# Refining a minibinder against Can f 1

The starting design is a helical minibinder of 75 residues, modelled against Can f 1, a major dog allergen of the lipocalin family. All structures and binding outcomes here are computed, and none is measured.

Target sequence: MKTLLLTIGFSLIAILQAQDTPALGKDTVAVSGKWYLKAMTADQEVPEKPDSVTPMILKAQKGGNLEAKITMLTNGQCQNITVVLHKTSEPGKYTAYEGQRVVFIQPSPVRDHYILYCEGELHGRQIRMAKLLGRDPEQSQEALEDFREFSRAKGLNQEILELAQSETCSPGGQ

Starting design: SSAADRALRRRLRALVREVHAKHGLSDAFAEYFIDHIVNNPDINAEELEALIRILEDATADEARHALAAVIYQFG

Co-folded model of the target and the binder:
């Protein structure tokens, strides 16, 4: 049989292996760094959208946990709020808030975007929400359309909230 | 929850109610924040202390922004 068919077979295997094994470090490195919250939706209608949001910093920890940090300016000082996402045995699946929340982190098919899908309970009610993260402060209509499709497939609230970005307290955006 | 934990939640609730009463936070948002953050047993003392620290010295605009950012990014 021709070399082309063999090459296609190897490429498929390499893609699967890259997603599973070499990507353990690559997944944590790829998700690390500065992310803009581009859009979000939730089962329960979220009240009043803020004028803008600051970037979120994701930091890979040893052992595969992720630290999520946001900063806010108060009285001339930048203050941090930090949450730790604990790795599970399932790739891309994390827990937060002492195991009460499950967070799924997956790449968007649009380059330099991720979707965070969160499930949990609060006061006996199920909570579900999705967030679109992007590396670039500029909006991507392709990424927004993919995010709308993801949200529809999950049965999330069809009102997608798009968020404006602020560089206040951001690294390099003082 | 512990007595220290309850004191932190009471302080945070008082700060949120102050922003609500004096600085234009809507009824719906204040109720949402209290339900999802202040009354959320999964929020730990370190997180509550960070929120209190942020709100204690914030201007009206800073406080409204901080409360919204917490809900949209971590809620």
């Amino acid at each position: 049989m021709k070399t082309l068919l063999l090459t296609i077979g190897f490429s498929l295997i390499a893609i699967l292996q890259a997603q599973d094994t070499p990507a353990l470090g690559k997944d944590t490195v790829a998700v690390s760094g500065k992310w803009y919250l581009k859009a979000m939706t939730a089962d329960q209608e979220v009240p009043e959208k803020p004028d803008s949001v600051t970037p979120m910093i994701l930091k890979a920890q040893k052992g595969g946990n992720l630290e999520a940090k946001i900063t806010m300016l108060t009285n001339g000082q930048c203050q941090n709020i930090t949450v730790v996402l604990h790795k599970t045995s399932e790739p891309g699946k994390y827990t937060a808030y002492e195991g009460q929340r499950v967070v799924f982190i997956q790449p968007s098919p649009v380059r330099d975007h991720y979707i965070l899908y969160c499930e949990g309970e609060l006061h006996g009610r199920q909570i579900r929400m999705a967030k679109l993260l992007g590396r670039d402060p500029e909006q991507s209509q392709e990424a927004l359309e993919d995010f709308r499709e993801f949200s529809r497939a999950k049965g999330l609230n069809q009102e997608i909230l798009e968020l404006a970005q602020s560089e206040t307290c951001s690294p390099g955006g003082q | 929850s512990s007595a220290a934990d309850r004191a932190l939640r009471r302080r945070l609730r008082a700060l949120v109610r102050e922003v609500h009463a004096k600085h234009g936070l809507s009824d719906a948002f204040a109720e949402y924040f209290i339900d999802h953050i202040v009354n959320n047993p999964d929020i730990n003392a370190e997180e509550l202390e960070a929120l209190i620290r942020i709100l204690e010295d914030a201007t009206a605009d800073e406080a409204r922004h901080a409360l919204a950012a917490v809900i949209y990014q971590f809620g």

The binder's second helix lies along the target loop from Q44 to E48 and reaches across to target L122 and H123. Its third helix rests on the strands carrying target T74, Q79 and I81. Its fourth helix runs past target P50 and sets binder Y72, Q73 and F74 among largely hydrophobic residues. Each variant is built on the best design so far, called the current lead, and is compared with it.

## The rim near target T74 and N75

The first variant changes binder D to S at position 57 and A to H at position 58. Both sit in a loop, where D57 grazes target N75 and A58 rests against target T74. As a result of these edits, predicted affinity toward the target falls. The variant cannot be placed reliably, and the starting design stays. Histidine may be too bulky here, but its effect cannot be separated from the loss of aspartate.

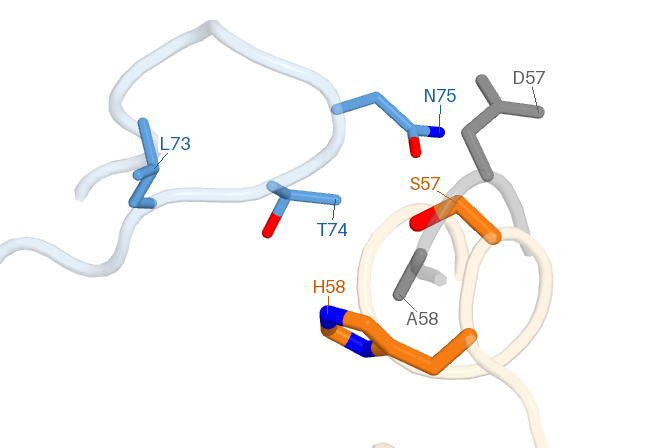
Binder D to S at position 57 and A to H at position 58 near target L73, T74 and N75, with old side chains gray, new ones orange and target residues blue. Throughout, dashed lines are the polar contacts of just the one model drawn; a bond that most other predictions lack is treated as absent in the text.

In the fourth helix, binder E62 touches target T74 and hydrogen-bonds to the backbone of target N75. With E to H at position 62, modelled binding is down against the current lead. No dependable pose emerges. Possibly the shorter, stiffer histidine cannot reproduce glutamate's hydrogen bond.

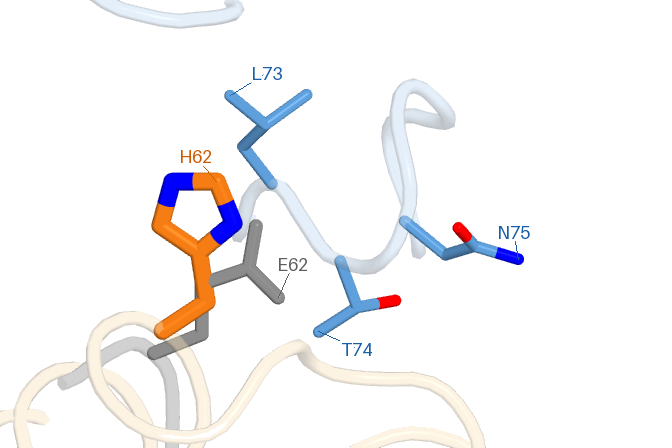
Binder E to H at position 62, overlaid on the earlier pose beside target L73, T74 and N75.

## Along the target loop around P47

Binder S26, a loop residue, hydrogen-bonds to target E48. Changing S to N at position 26 is predicted to leave the binder about as potent at binding as the current lead, and the edit is not kept. The asparagine bonds to target E45 instead, and the pose shifts: binder Y32 leaves target V46 and P47 for R101 and L122. The gains and losses seem to cancel.

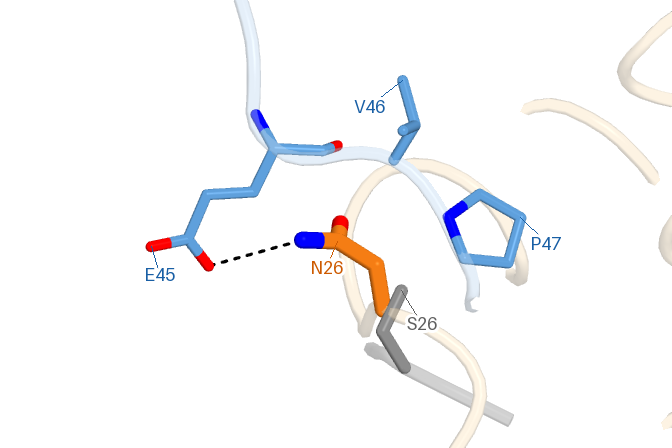
Binder S to N at position 26 near target E45, V46 and P47, with the old binder overlaid on the new pose.

The next variant pairs D to L at position 57 with A to D at position 68. Binder D57 only skims target N75, while binder A68, in the fourth helix, lies against target P50. The computed outcome for engagement of the target is a large loss, with no trustworthy placement. Pressing a charge against proline is plausibly costly, though the leucine could also contribute.

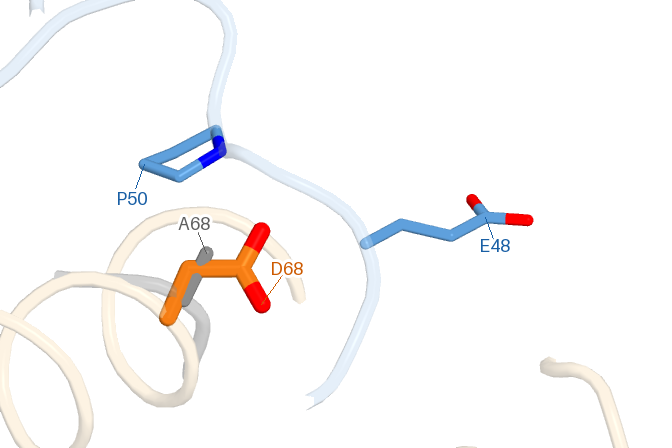
Binder A to D at position 68 beside target E48 and P50.

Binder A28, in the second helix, makes faint contact with target P47. For A to G at position 28, predicted binding is lower, and the pose is uncertain. So slight a contact hardly explains this. Glycine's flexibility may instead destabilize the helix.

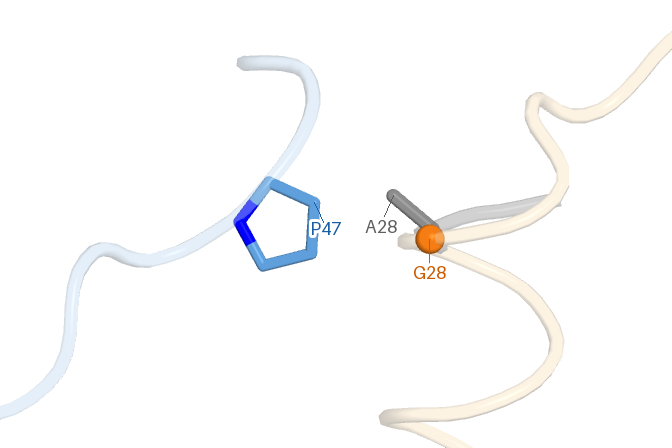
Binder A to G at position 28, overlaid on the earlier pose next to target P47.

## The fourth helix and its neighbours

Another variant combines H to R at position 65 with F to L at position 74. Binder H65 hydrogen-bonds to the backbone of target S52, and binder F74 presses into a patch that includes target M56, A68, I70, I81 and V83. As a result of the pair, predicted affinity is gained, and this becomes the current lead. The arginine finds no lasting partner, the leucine keeps target I70, I81 and V83, and binder I71 now meets target P47. Leucine may fit the patch more comfortably, although this variant alone cannot assign the credit.

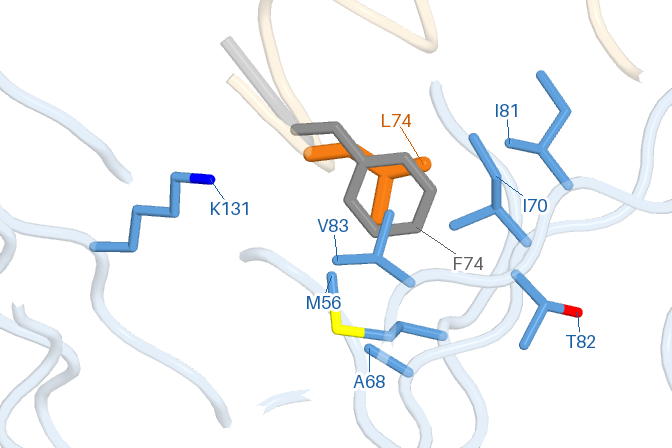
Binder F to L at position 74 among target M56, A68, I70, I81 and V83.

Binder Y72 nestles among target residues including M40, P50, L161 and L163, and hydrogen-bonds to the backbone of target P47 and K49. With Y to E at position 72, computed binding is sharply down against the current lead. No reliable complex is predicted. Glutamate probably fails to fill the ring's space while bringing charge into greasy surroundings.

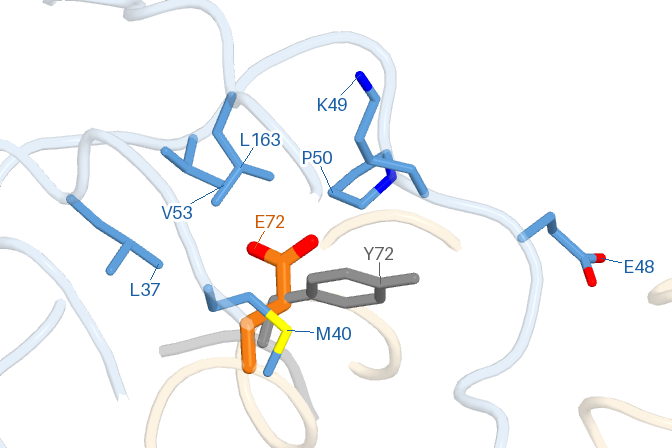
Binder Y to E at position 72, overlaid on the earlier pose among target M40, K49, P50 and L163.

Binder Y32, in the second helix, leans on target V46 and P47, whereas binder R64, in the fourth, has no persistent target contact. Changing Y to N at position 32 and R to S at position 64 is expected to render the binder far less potent at binding than the current lead. Its placement is unresolved. Losing the ring's cover over the target loop is a likely cause, but serine could also weaken the fourth helix.

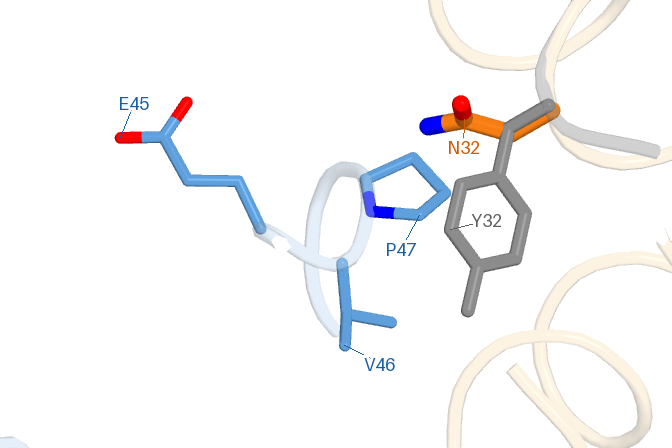
Binder Y to N at position 32, overlaid on the earlier pose beside target E45, V46 and P47.

Next come V to A at position 70 and I to V at position 71. Binder V70 brushes target I70 and I81, and binder I71 sits against target P47. The predicted outcome for engagement is a large loss, without a well-defined pose. Trimming both side chains may leave gaps at the interface or within the binder itself.

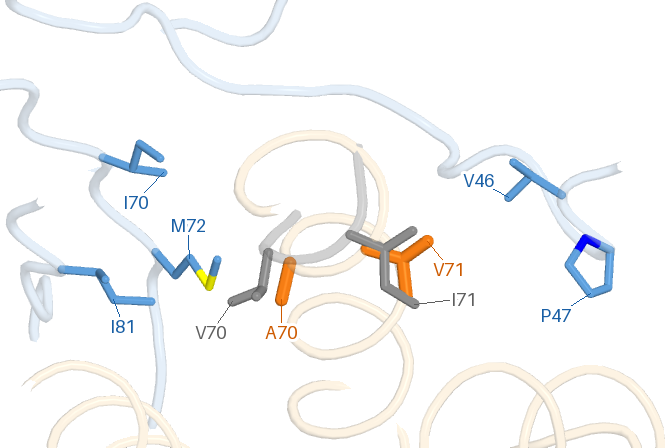
Binder V to A at position 70 and I to V at position 71 near target P47, I70 and I81.

Binder L74 contacts target I70, I81 and V83. For L to F at position 74, modelled binding is much lower, so leucine stays. The ring regains target M56, A68 and K69, but binder I71 loses target P47. Because binder R65 is unchanged, this comparison isolates the advantage of leucine. Phenylalanine touches more of the target, yet its bulk may keep the rest of the helix from seating.

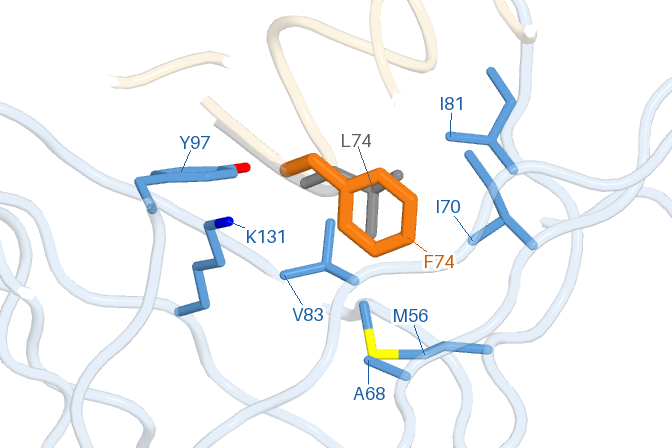
Binder L to F at position 74 among target M56, A68, I70, I81 and V83.

## Across the target's strands and flanking loops

The following variant has N to D at position 44 and I to V at position 54. Binder N44 is a loop residue with no stable target contact, and binder I54, in the third helix, lies against target M72, Q79 and I81. As a result of these edits, predicted affinity drops. The aspartate stays unengaged, and the valine touches target T74 and Q79. The pose shifts, taking binder Y32 off target V46 and P47. Valine may be too short to hold the earlier arrangement.

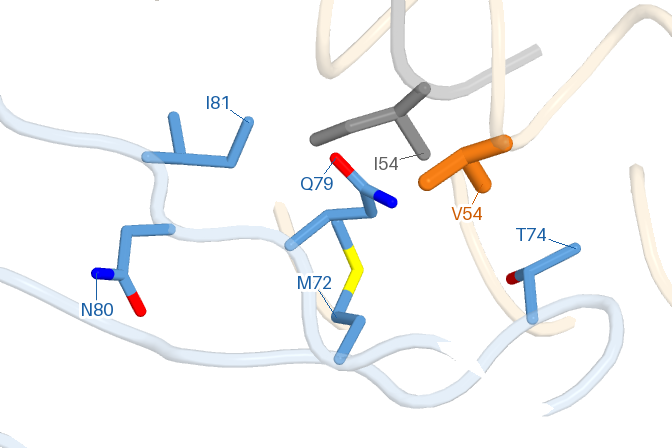
Binder I to V at position 54 beside target M72, T74, Q79 and I81.

N to D at position 44 appears again, now with F to L at position 29, where the second-helix phenylalanine touches target P47 and E48. With these edits on the binder, computed binding is up, and both pass into the current lead. The leucine keeps target P47, while the aspartate still has no regular partner. Binder P41 gains target E98 as binder D35, N40 and D42 give up contacts. A smaller side chain may suit the target loop, but neither edit is tested alone.

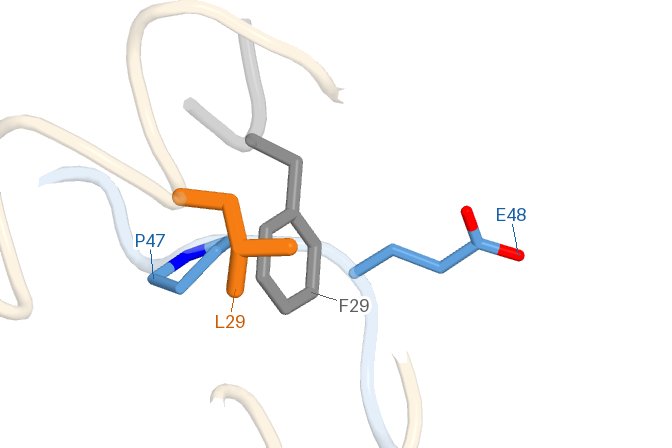
Binder F to L at position 29 next to target P47 and E48.

Binder Y72 still occupies its site by target M40 and P50. Its neighbour Q73 touches target V53 and I70 and hydrogen-bonds to the backbone of target T54. Changing Y to M at position 72 and Q to I at position 73 is predicted to render the binder less potent at binding than the current lead. Methionine retains target M40, P50 and L163, and isoleucine retains target I70, but the bonds to the backbone of target P47, K49 and T54 disappear. This suggests that the site needs polar groups as well as hydrophobic bulk.

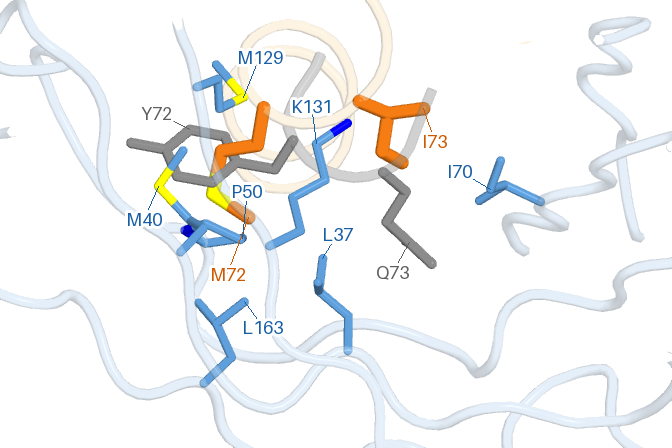
Binder Y to M at position 72 and Q to I at position 73 among target M40, P50, I70, K131 and L163.

Binder R65 makes no consistent contact with the target. The modelled outcome of R to H at position 65 is improved engagement, so the original histidine returns in the current lead. It lightly touches target P50, D51, S52 and M72, and binder A69 gains contact with target P50. The more compact side chain may let the helix settle closer.

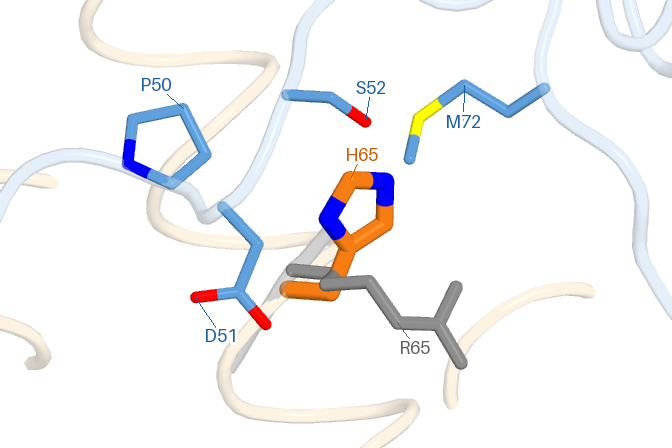
Binder R to H at position 65 near target P50, D51, S52 and M72.

Binder E47, in the third helix, rests against target I81 and T82. For E to S at position 47, predicted binding is higher, and the edit is kept. Serine still touches target I81 and hydrogen-bonds to the backbone of target T82. Binder D42 gains a backbone-to-backbone bond with target V84, while binder S26 loses its bond to target E48. The small hydroxyl side chain probably allows a closer approach to the strand.

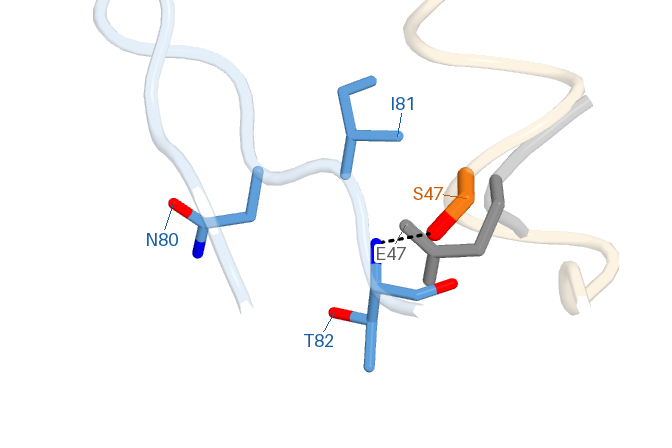
Binder E to S at position 47 beside target N80, I81 and T82.

## The whole interface

This last variant is the best overall, with a confidently modelled interface and far better predicted binding than the start. It carries F to L at position 29, N to D at position 44, E to S at position 47 and F to L at position 74.

Final design: SSAADRALRRRLRALVREVHAKHGLSDALAEYFIDHIVNNPDIDAESLEALIRILEDATADEARHALAAVIYQLG

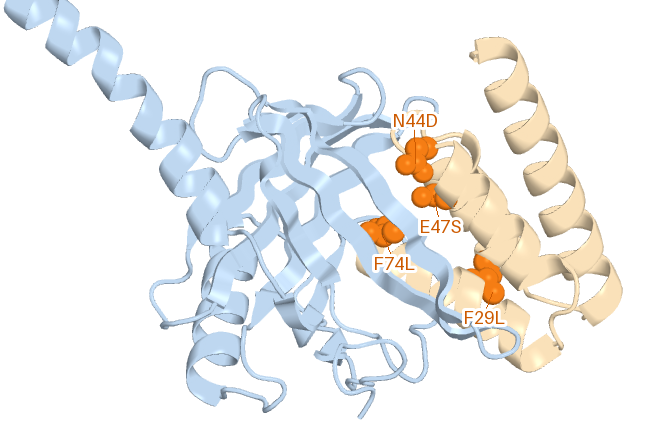
The final complex, with the target pale blue, the binder pale orange and side chains that differ from the start as orange spheres.

The predictions favor a fourth helix that combines hydrophobic fit with hydrogen bonds to the target backbone, as binder Y72 and Q73 do. They prefer leucine to phenylalanine at binder position 74, against target I70, I81 and V83, and histidine to arginine at position 65. Beside target T82, they prefer serine to glutamate at binder position 47. Paired edits suggest, less firmly, covering target P47 with binder L29, Y32 and I71, retaining the bulk of binder I54 and V70, and keeping binder positions 58 and 68 small and uncharged.

The same predictions argue against glutamate at binder position 72, histidine at 62 and glycine at 28. Overall, they favor side chains that let neighbouring residues seat well, even when a larger one would touch more of the target.